Q: How does a small helical binder cover a patch where leucine, valine and phenylalanine sit among polar side chains? That is the problem at this site on tRNA pseudouridine synthase B.

Target: MQVNNHLNINGILLLDKPNGISSNYALQKIKHIFNSNKVGYTGTLDPLATGMLPICFGEATKFSQYLINANKRYLVIARLGKRTDTADAYGNVLKENLINFTKQNLYTVLESFKGVISQVPPMFSAIKYKGCPLYKYARKGIVIKRDSRLITIYELKIIKYIDDELELEISCSKGTYIRTLIEDIGEKLGCSAHVAALRRLQVAHCSINKMITLDQINNLYSVFIKTGFSLKELVNQLILPIDSQLSHLPMINLLPDLANKFKQGQSIIFIDKTIQEGFVRVIESKLCKFIGVAKIINNYMYPHRLLNNYLDDKQI

Starting binder: SYEDELARLFYRLADGDEGAVAELERLTANDPIGARFLVQLRKAPEEDRRLAVRMFMRQRAPRAQ

Folding the sequences together gives this model.
């Protein structure tokens, strides 16, 4: 079978990543299924983790940093009483301790992790040292000193606690490592802990109802193709608009003349007290077409990231 | 309309009502794409059928402006 010309897809797929595969492996599967050259995922999920992995296609990759830097929501099951080398259930047990804290002590400890806290990133991470991801050093048994980083825990809620399993729902800022959070909670409780199961429920404000699993994609691919539809028609059903990753940003409509100046990279005088300073989505009002992201500062709109002017909605 | 009846029957089938098959076979007698979809839908896992029907019916919407 001859490899077809690659589809020119622009948009986002909200993949529900299955347990047991890397984010990159999941990406390669999606790239193959949709026959696309330009794809990227937005914020790595560990192999053990499941849940929302937004995949950007084509021009959507220009905005992937907005999802990478967005707040996230997780559901985690902490295994109490055991520390592992990876801080999750895929690692080797390093230490076992008795679980002997009180329920009041648990609540006090969890409360101390809410808000702005300091976290040392794990060695098993994609953070680079001398151009190489830390996890490569970690696989060789090499430990690199990492500076602590500030993160914010917005919500930390007990869902249930049975035996040695503590289930938490966590809302947090970018750069939060749930594995490290669970490990640190276990240390403060005095019993050690690691991540037994992890699911990313949501990235930014991406619609949870629009997640789709690899198995579902494969099953629907088979149904659609064998019914007689094209791959392009399948893509049209599964791929979300580029600015769906930016739904948390206010939307600004520009009339055609100002939209043309914006597309050329010009700053625009913008006076609207109902819009706070910060990043916004910019729509060309006549066509209702997303054209880029801008920053509002001191009554000016500064282009920040622009779409290609020839982008054709019919290409999907 | 034909498309409304088609959707109604396919969703009945997706929800486990095998009685819809005969009606769908008759309704799609002159609709080769619909007939092929009936065959493929019945092979699909039950949990995927409603999504498959939604995607199929959206693909058939003739007047998206």
């Amino acid at each position: 079978m001859q490899v077809n010309n690659h589809l020119n897809i622009n948009g986002i797929l909200l993949l529900d990543k299955p347990n047991g595969i890397s984010s990159n492996y999941a990406l390669q599967k999606i790239k193959h299924i949709f026959n696309s050259n330009k794809v990227g995922y937005t914020g790595t999920l560990d192999p053990l983790a499941t849940g929302m992995l937004p995949i950007c296609f084509g021009e959507a990759t220009k905005f992937s940093q907005y999802l990478i830097n967005a707040n996230k929501r997780y559901l985690v099951i902490a295994r109490l009483g055991k520390r592992t080398d990876t801080a999750d259930a895929y690692g080797n047990v390093l230490k076992e301790n008795l679980i002997n804290f009180t329920k009041q002590n648990l609540y006090t400890v969890l409360e101390s992790f809410k808000g702005v806290i300091s976290q040392v990133p794990p060695m098993f991470s994609a953070i680079k040292y001398k151009g190489c991801p830390l996890y490569k050093y970690a696989r060789k048994g090499i430990v690199i000193k990492r500076d602590s980083r500030l993160i914010t825990i917005y919500e930390l809620k007990i869902i249930k606690y049975i035996d040695d399993e503590l289930e938490l729902e966590i809302s947090c800022s970018k750069g939060t490592y749930i594995r490290t959070l669970i490990e640190d909670i276990g240390e403060k409780l005095g019993c050690s802990a690691h991540v037994a199961a992890l699911r990313r429920l949501q990235v930014a404000h991406c619609s949870i109802n629009k997640m789709i699993t690899l198995d579902q994609i494969n099953n629907l691919y088979s149904v659609f193709i064998k019914t007689g539809f094209s791959l392009k028609e399948l893509v049209n059903q599964l791929i979300l608009p580029i600015d769906s990753q930016l739904s948390h940003l206010p939307m600004i409509n520009l009339l055609p003349d100002l939209a043309n100046k914006f597309k050329q990279g010009q700053s625009i005088i913008f006076i609207d007290k109902t819009i706070q300073e910060g990043f916004v989505r910019v729509i060309e009002s006549k066509l209702c077409k997303f054209i880029g992201v801008a920053k509002i500062i001191n009554n000016y709109m500064y282009p920040h990231r622009l779409l290609n002017n020839y982008l054709d909605d019919k290409q999907i | 309309s034909y498309e409304d009846e088609l959707a109604r029957l396919f969703y009945r089938l997706a929800d486990g009502d095998e009685g819809a098959v005969a009606e769908l076979e008759r309704l799609t007698a002159n609709d080769p794409i619909g007939a092929r979809f009936l065959v493929q839908l019945r092979k699909a896992p039950e949990e995927d059928r409603r999504l498959a029907v939604r995607m199929f019916m959206r693909q058939r919407a003739p007047r998206a402006q």

A: It must bury nonpolar surface without stranding polar groups. Every structure and effect on binding here is predicted by a model, not measured. Residues numbered up to 65 are the binder's, and those above 200 are the target's.

Q: In a binder loop, A44 grazes target V223, while P62 in helix 4 has no steady partner. What does A44L+P62E do?

A: It is expected to enhance affinity greatly, and both substitutions are kept. L44 rests against N219 and V223, and E62 brushes N236 and Q237. Elsewhere, D48 gains a hydrogen bond to Q216, and R63 to the G228 backbone. Leucine's reach may help, as may removing a helical proline, but their effects cannot be separated.

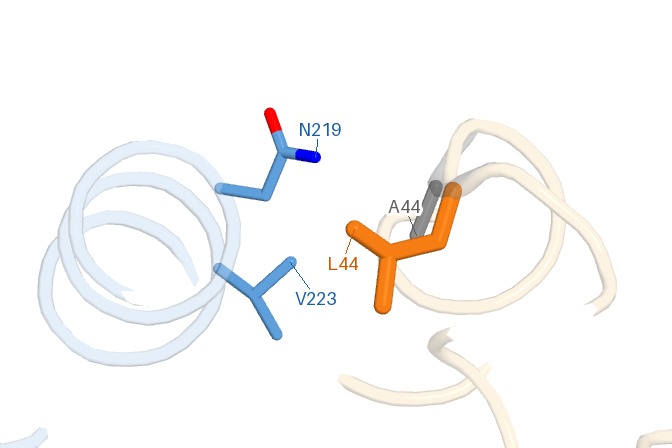
A44L, with the old side chain gray, the new one orange, and target N219 and V223 blue. These views use one predicted model apiece and draw its polar contacts as dashes; the discussion ignores those that don't recur across predictions.

Q: F37 in helix 3 lies against V223 and T227. R63 meets G228 and F229 and forms a salt bridge with E233. What about F37Y+R63H?

A: A large reduction in affinity is expected, and the mutant has no reliable placement. The added hydroxyl may be awkward to bury, or the shorter, mostly neutral histidine may lose the salt bridge.

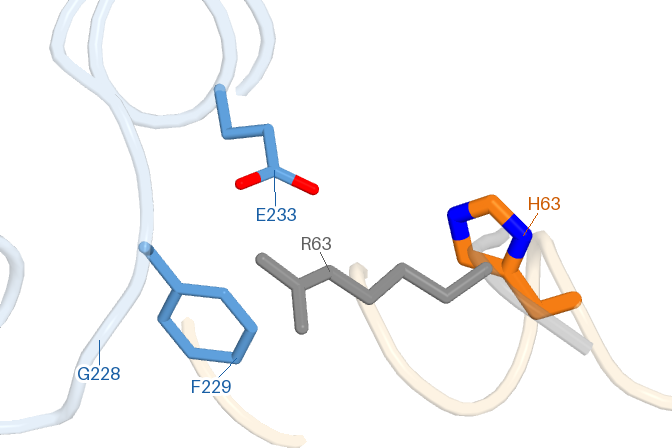
R63H overlaid on the earlier pose, near target G228, F229 and E233.

Q: In helix 4, A52 skims L220, while Q59 touches F224 and F229 and hydrogen-bonds to E233 and Q237. How does A52W+Q59H fare?

A: This pair is expected to reduce affinity sharply. Its binding geometry is uncertain, though either new ring might crowd the interface.

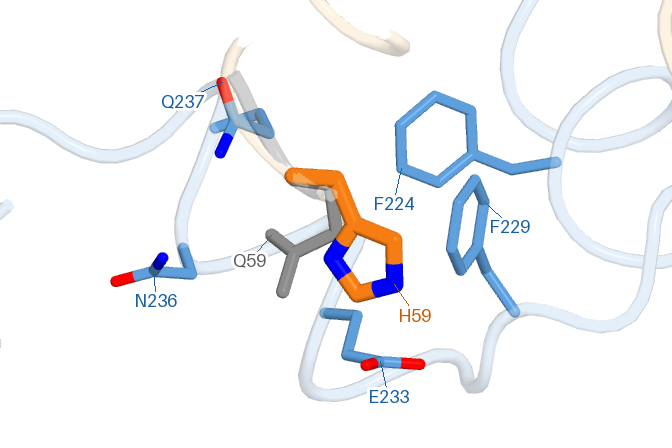
Q59H overlaid on the earlier pose, near target F224, F229, E233 and Q237.

Q: And E62T+R63H, changing the light contact with N236 and Q237 and the links to G228, F229 and E233?

A: Expected affinity falls steeply, with no dependable pose. Both mutants containing R63H fare poorly, casting suspicion on histidine, but neither isolates it.

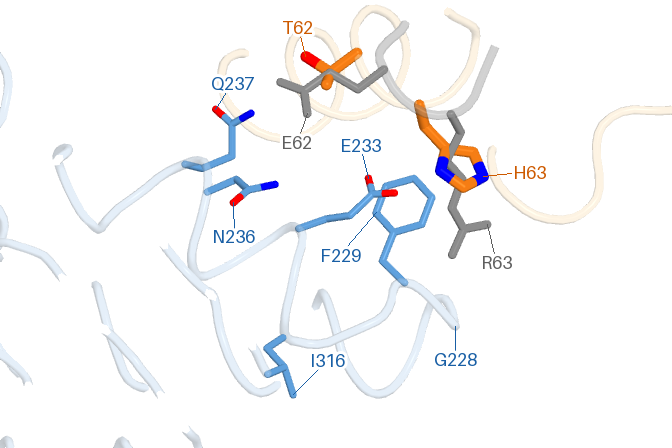
E62T+R63H beside target G228, F229, E233, N236 and Q237.

Q: M55 in helix 4 nestles among L220, F224, Q237 and L238. What happens with M55I?

A: It is expected to reduce affinity greatly. I55 keeps F224 and Q237 but trades L220 and L238 for E233 and L234, and helix 3 loses packing against T227. Branched isoleucine probably cannot follow methionine's longer, flexible path.

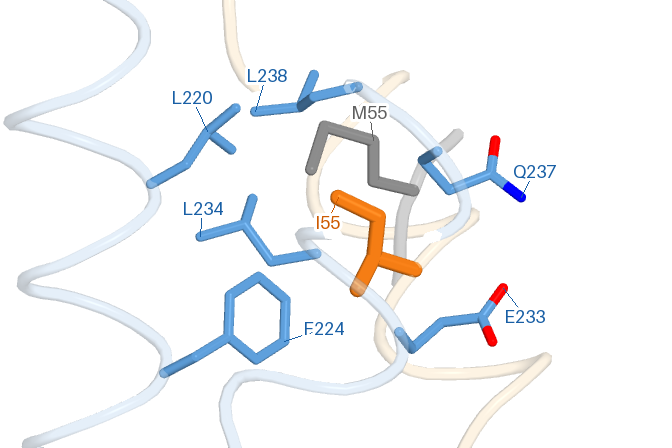
M55I among target L220, F224, E233, L234, Q237 and L238.

Q: R36 in helix 3 leans on T227 and hydrogen-bonds to its backbone. What of R36M?

A: Much lower affinity is expected, and no clear pose emerges. Methionine cannot donate that hydrogen bond, although this alone does not establish the cause.

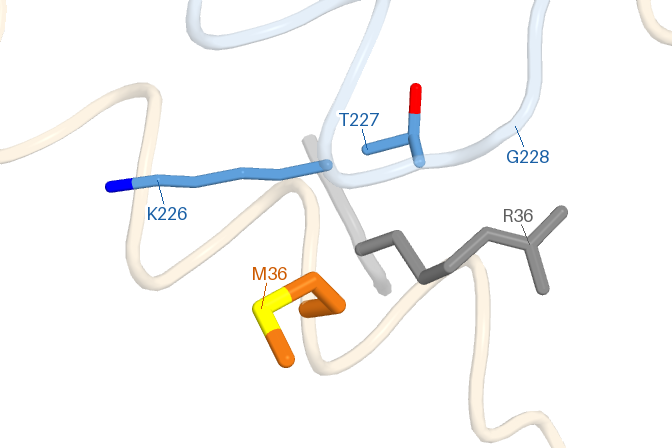
R36M beside target K226, T227 and G228.

Q: F37 covers V223 and T227, and M55 reaches L220, F224, Q237 and L238. What follows from F37T+M55T?

A: Together they are expected to reduce affinity severely. The model cannot place this mutant with confidence; two small, polar threonines plausibly leave too much nonpolar surface uncovered.

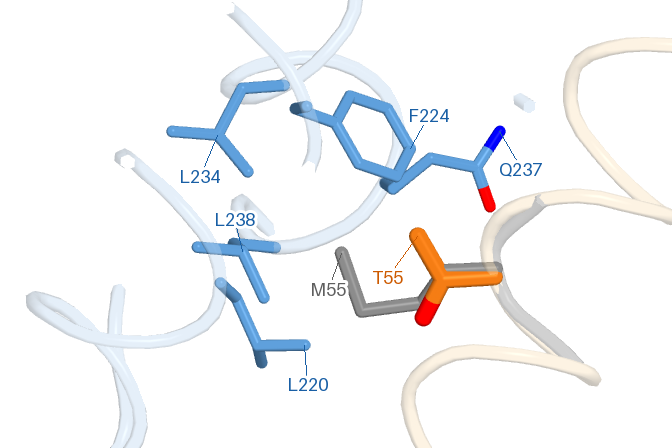
M55T overlaid on the earlier pose, near target L220, F224, Q237 and L238.

Q: Q59 hydrogen-bonds to E233 and Q237 beside F224 and F229. How about Q59L?

A: That substitution is expected to enhance affinity, and it joins the best design so far. L59 touches all of those residues without the hydrogen bonds. F56 shifts from T227 to F224, and E62 now hydrogen-bonds to Q237. A nonpolar side chain probably suits the neighboring phenylalanines better than an amide does.

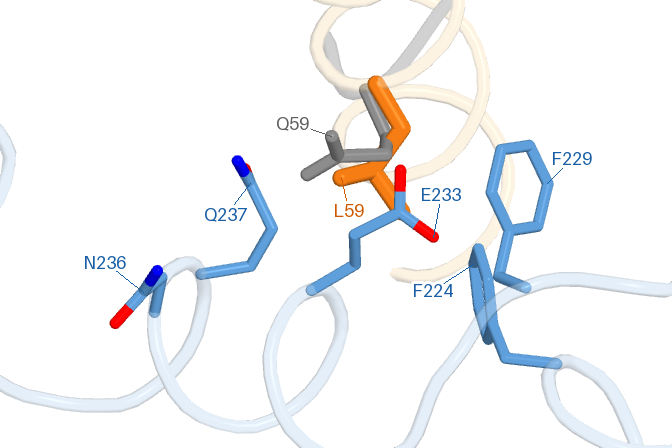
Q59L beside target F224, F229, E233 and Q237.

Q: What does M55R do where methionine contacts L220, F224, Q237 and L238?

A: A major loss of affinity is expected, with no trustworthy pose. Arginine is long and flexible, but burying its charge among these mostly nonpolar residues is probably costly.

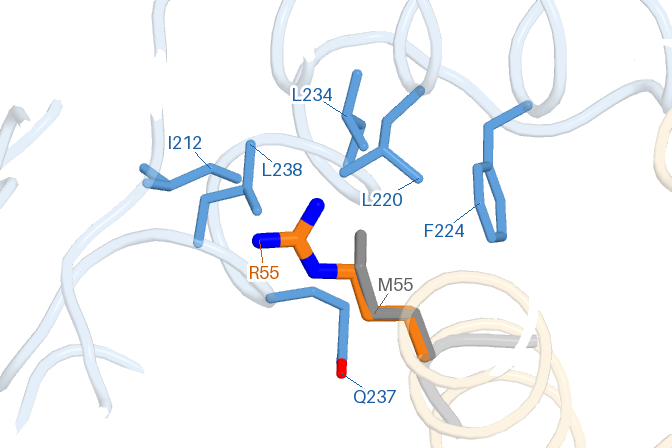
M55R overlaid on the earlier pose, near target L220, F224, L234 and L238.

Q: L44 touches N219 and V223, and R63 engages G228, F229 and E233. What comes of L44M+R63K?

A: Expected affinity is about the same, so neither is kept. M44 adds contact with L220, while K63 retains F229 and the salt bridge but loses the backbone hydrogen bond. Both may be adequate replacements, or their effects may cancel.

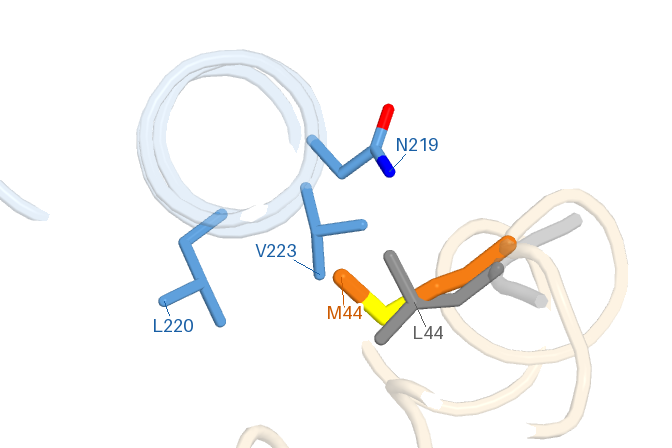
L44M beside target N219, L220 and V223.

Q: L59 sits against F224, F229, E233 and Q237. What about L59I?

A: Little change in affinity is expected, and leucine stays. Isoleucine reaches the same partners, suggesting some freedom of shape here.

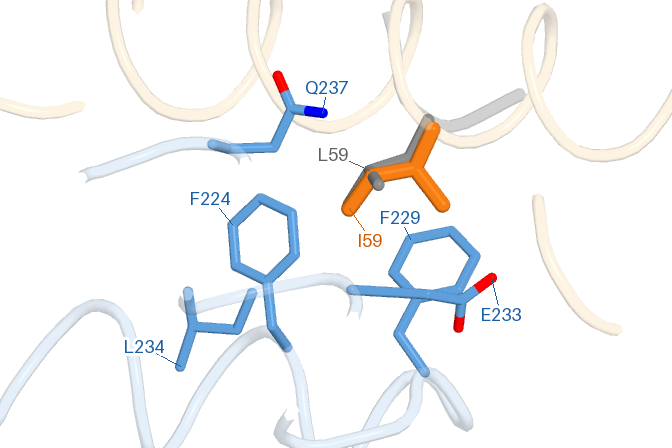
L59I among target F224, F229, E233 and Q237.

Q: F37 now contacts V223, F224 and T227. How does F37N compare?

A: It is expected to reduce affinity substantially. N37 only grazes V223 and T227, so the small amide apparently cannot replace the ring's broad nonpolar surface.

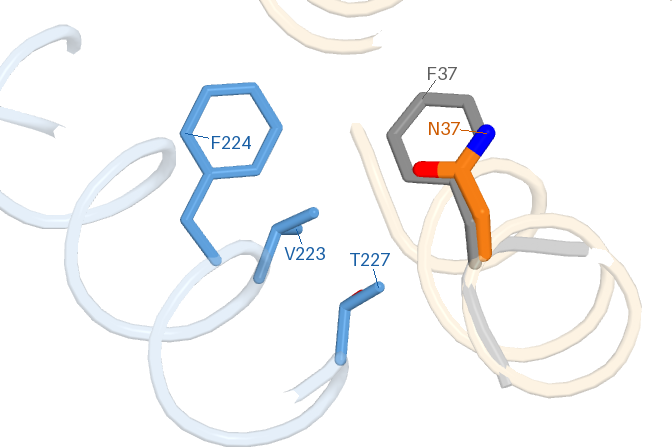
F37N beside target V223, F224 and T227.

Q: R36E reverses the charge of the residue that touches T227 and bonds to its backbone. What is the result?

A: Affinity is expected to hold roughly steady, and arginine stays. E36 still rests on T227 without the hydrogen bond, so neither that bond nor the positive charge seems essential. The contacts leave the R36M result unexplained.

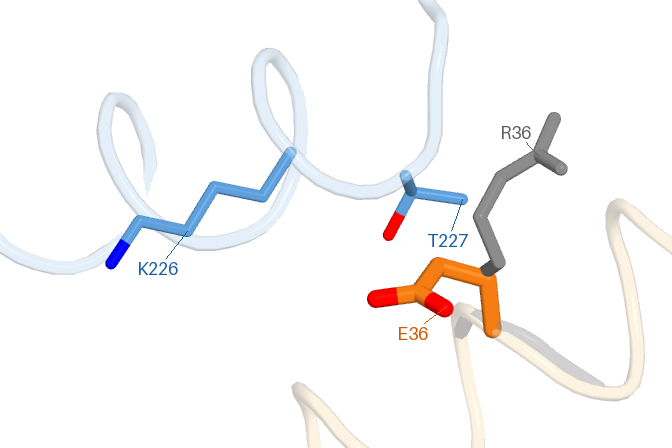
R36E beside target K226 and T227.

Q: And L59M, where leucine meets F224, F229, E233 and Q237?

A: This leaves expected affinity essentially unchanged and is not adopted. M59 keeps those partners, A52 gains contact with F224, and R58 hydrogen-bonds to Q237. Nonpolar character seems to matter more than exact shape at position 59.

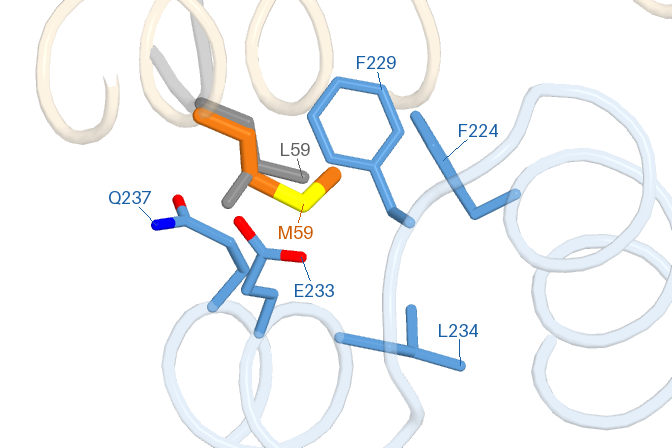
L59M among target F224, F229, E233 and Q237.

Q: Which design is best overall?

A: It is A44L+Q59L+P62E, which is expected to enhance affinity greatly over the start and has a confidently modelled interface.

Its sequence: SYEDELARLFYRLADGDEGAVAELERLTANDPIGARFLVQLRKLPEEDRRLAVRMFMRLRAERAQ

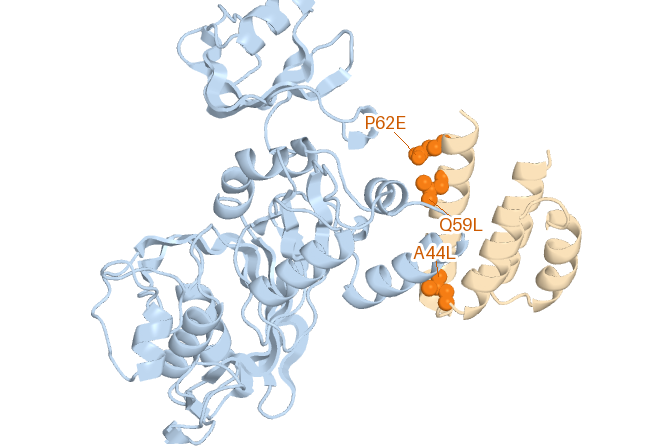
The final complex, with the target pale blue, the binder pale orange, and L44, L59 and E62 as orange spheres.

Q: What does this target want from a binder?

A: The predictions favor nonpolar cover over target L220, V223, F224 and F229. On the binder, that means phenylalanine at 37, methionine at 55, and leucine, isoleucine or methionine at 59. Around that core, they favor leucine or methionine at 44, glutamate at 62 near Q237, and a long positive side chain at 63 near E233, though this evidence comes only from paired substitutions. Position 36 accepts arginine or glutamate.

They argue against methionine at 36, asparagine at 37, and isoleucine or arginine at 55. Tyrosine at 37, threonine at 37, 55 or 62, tryptophan at 52, and histidine at 59 or 63 appear only in unfavorable pairs, so each is suspect without being individually to blame.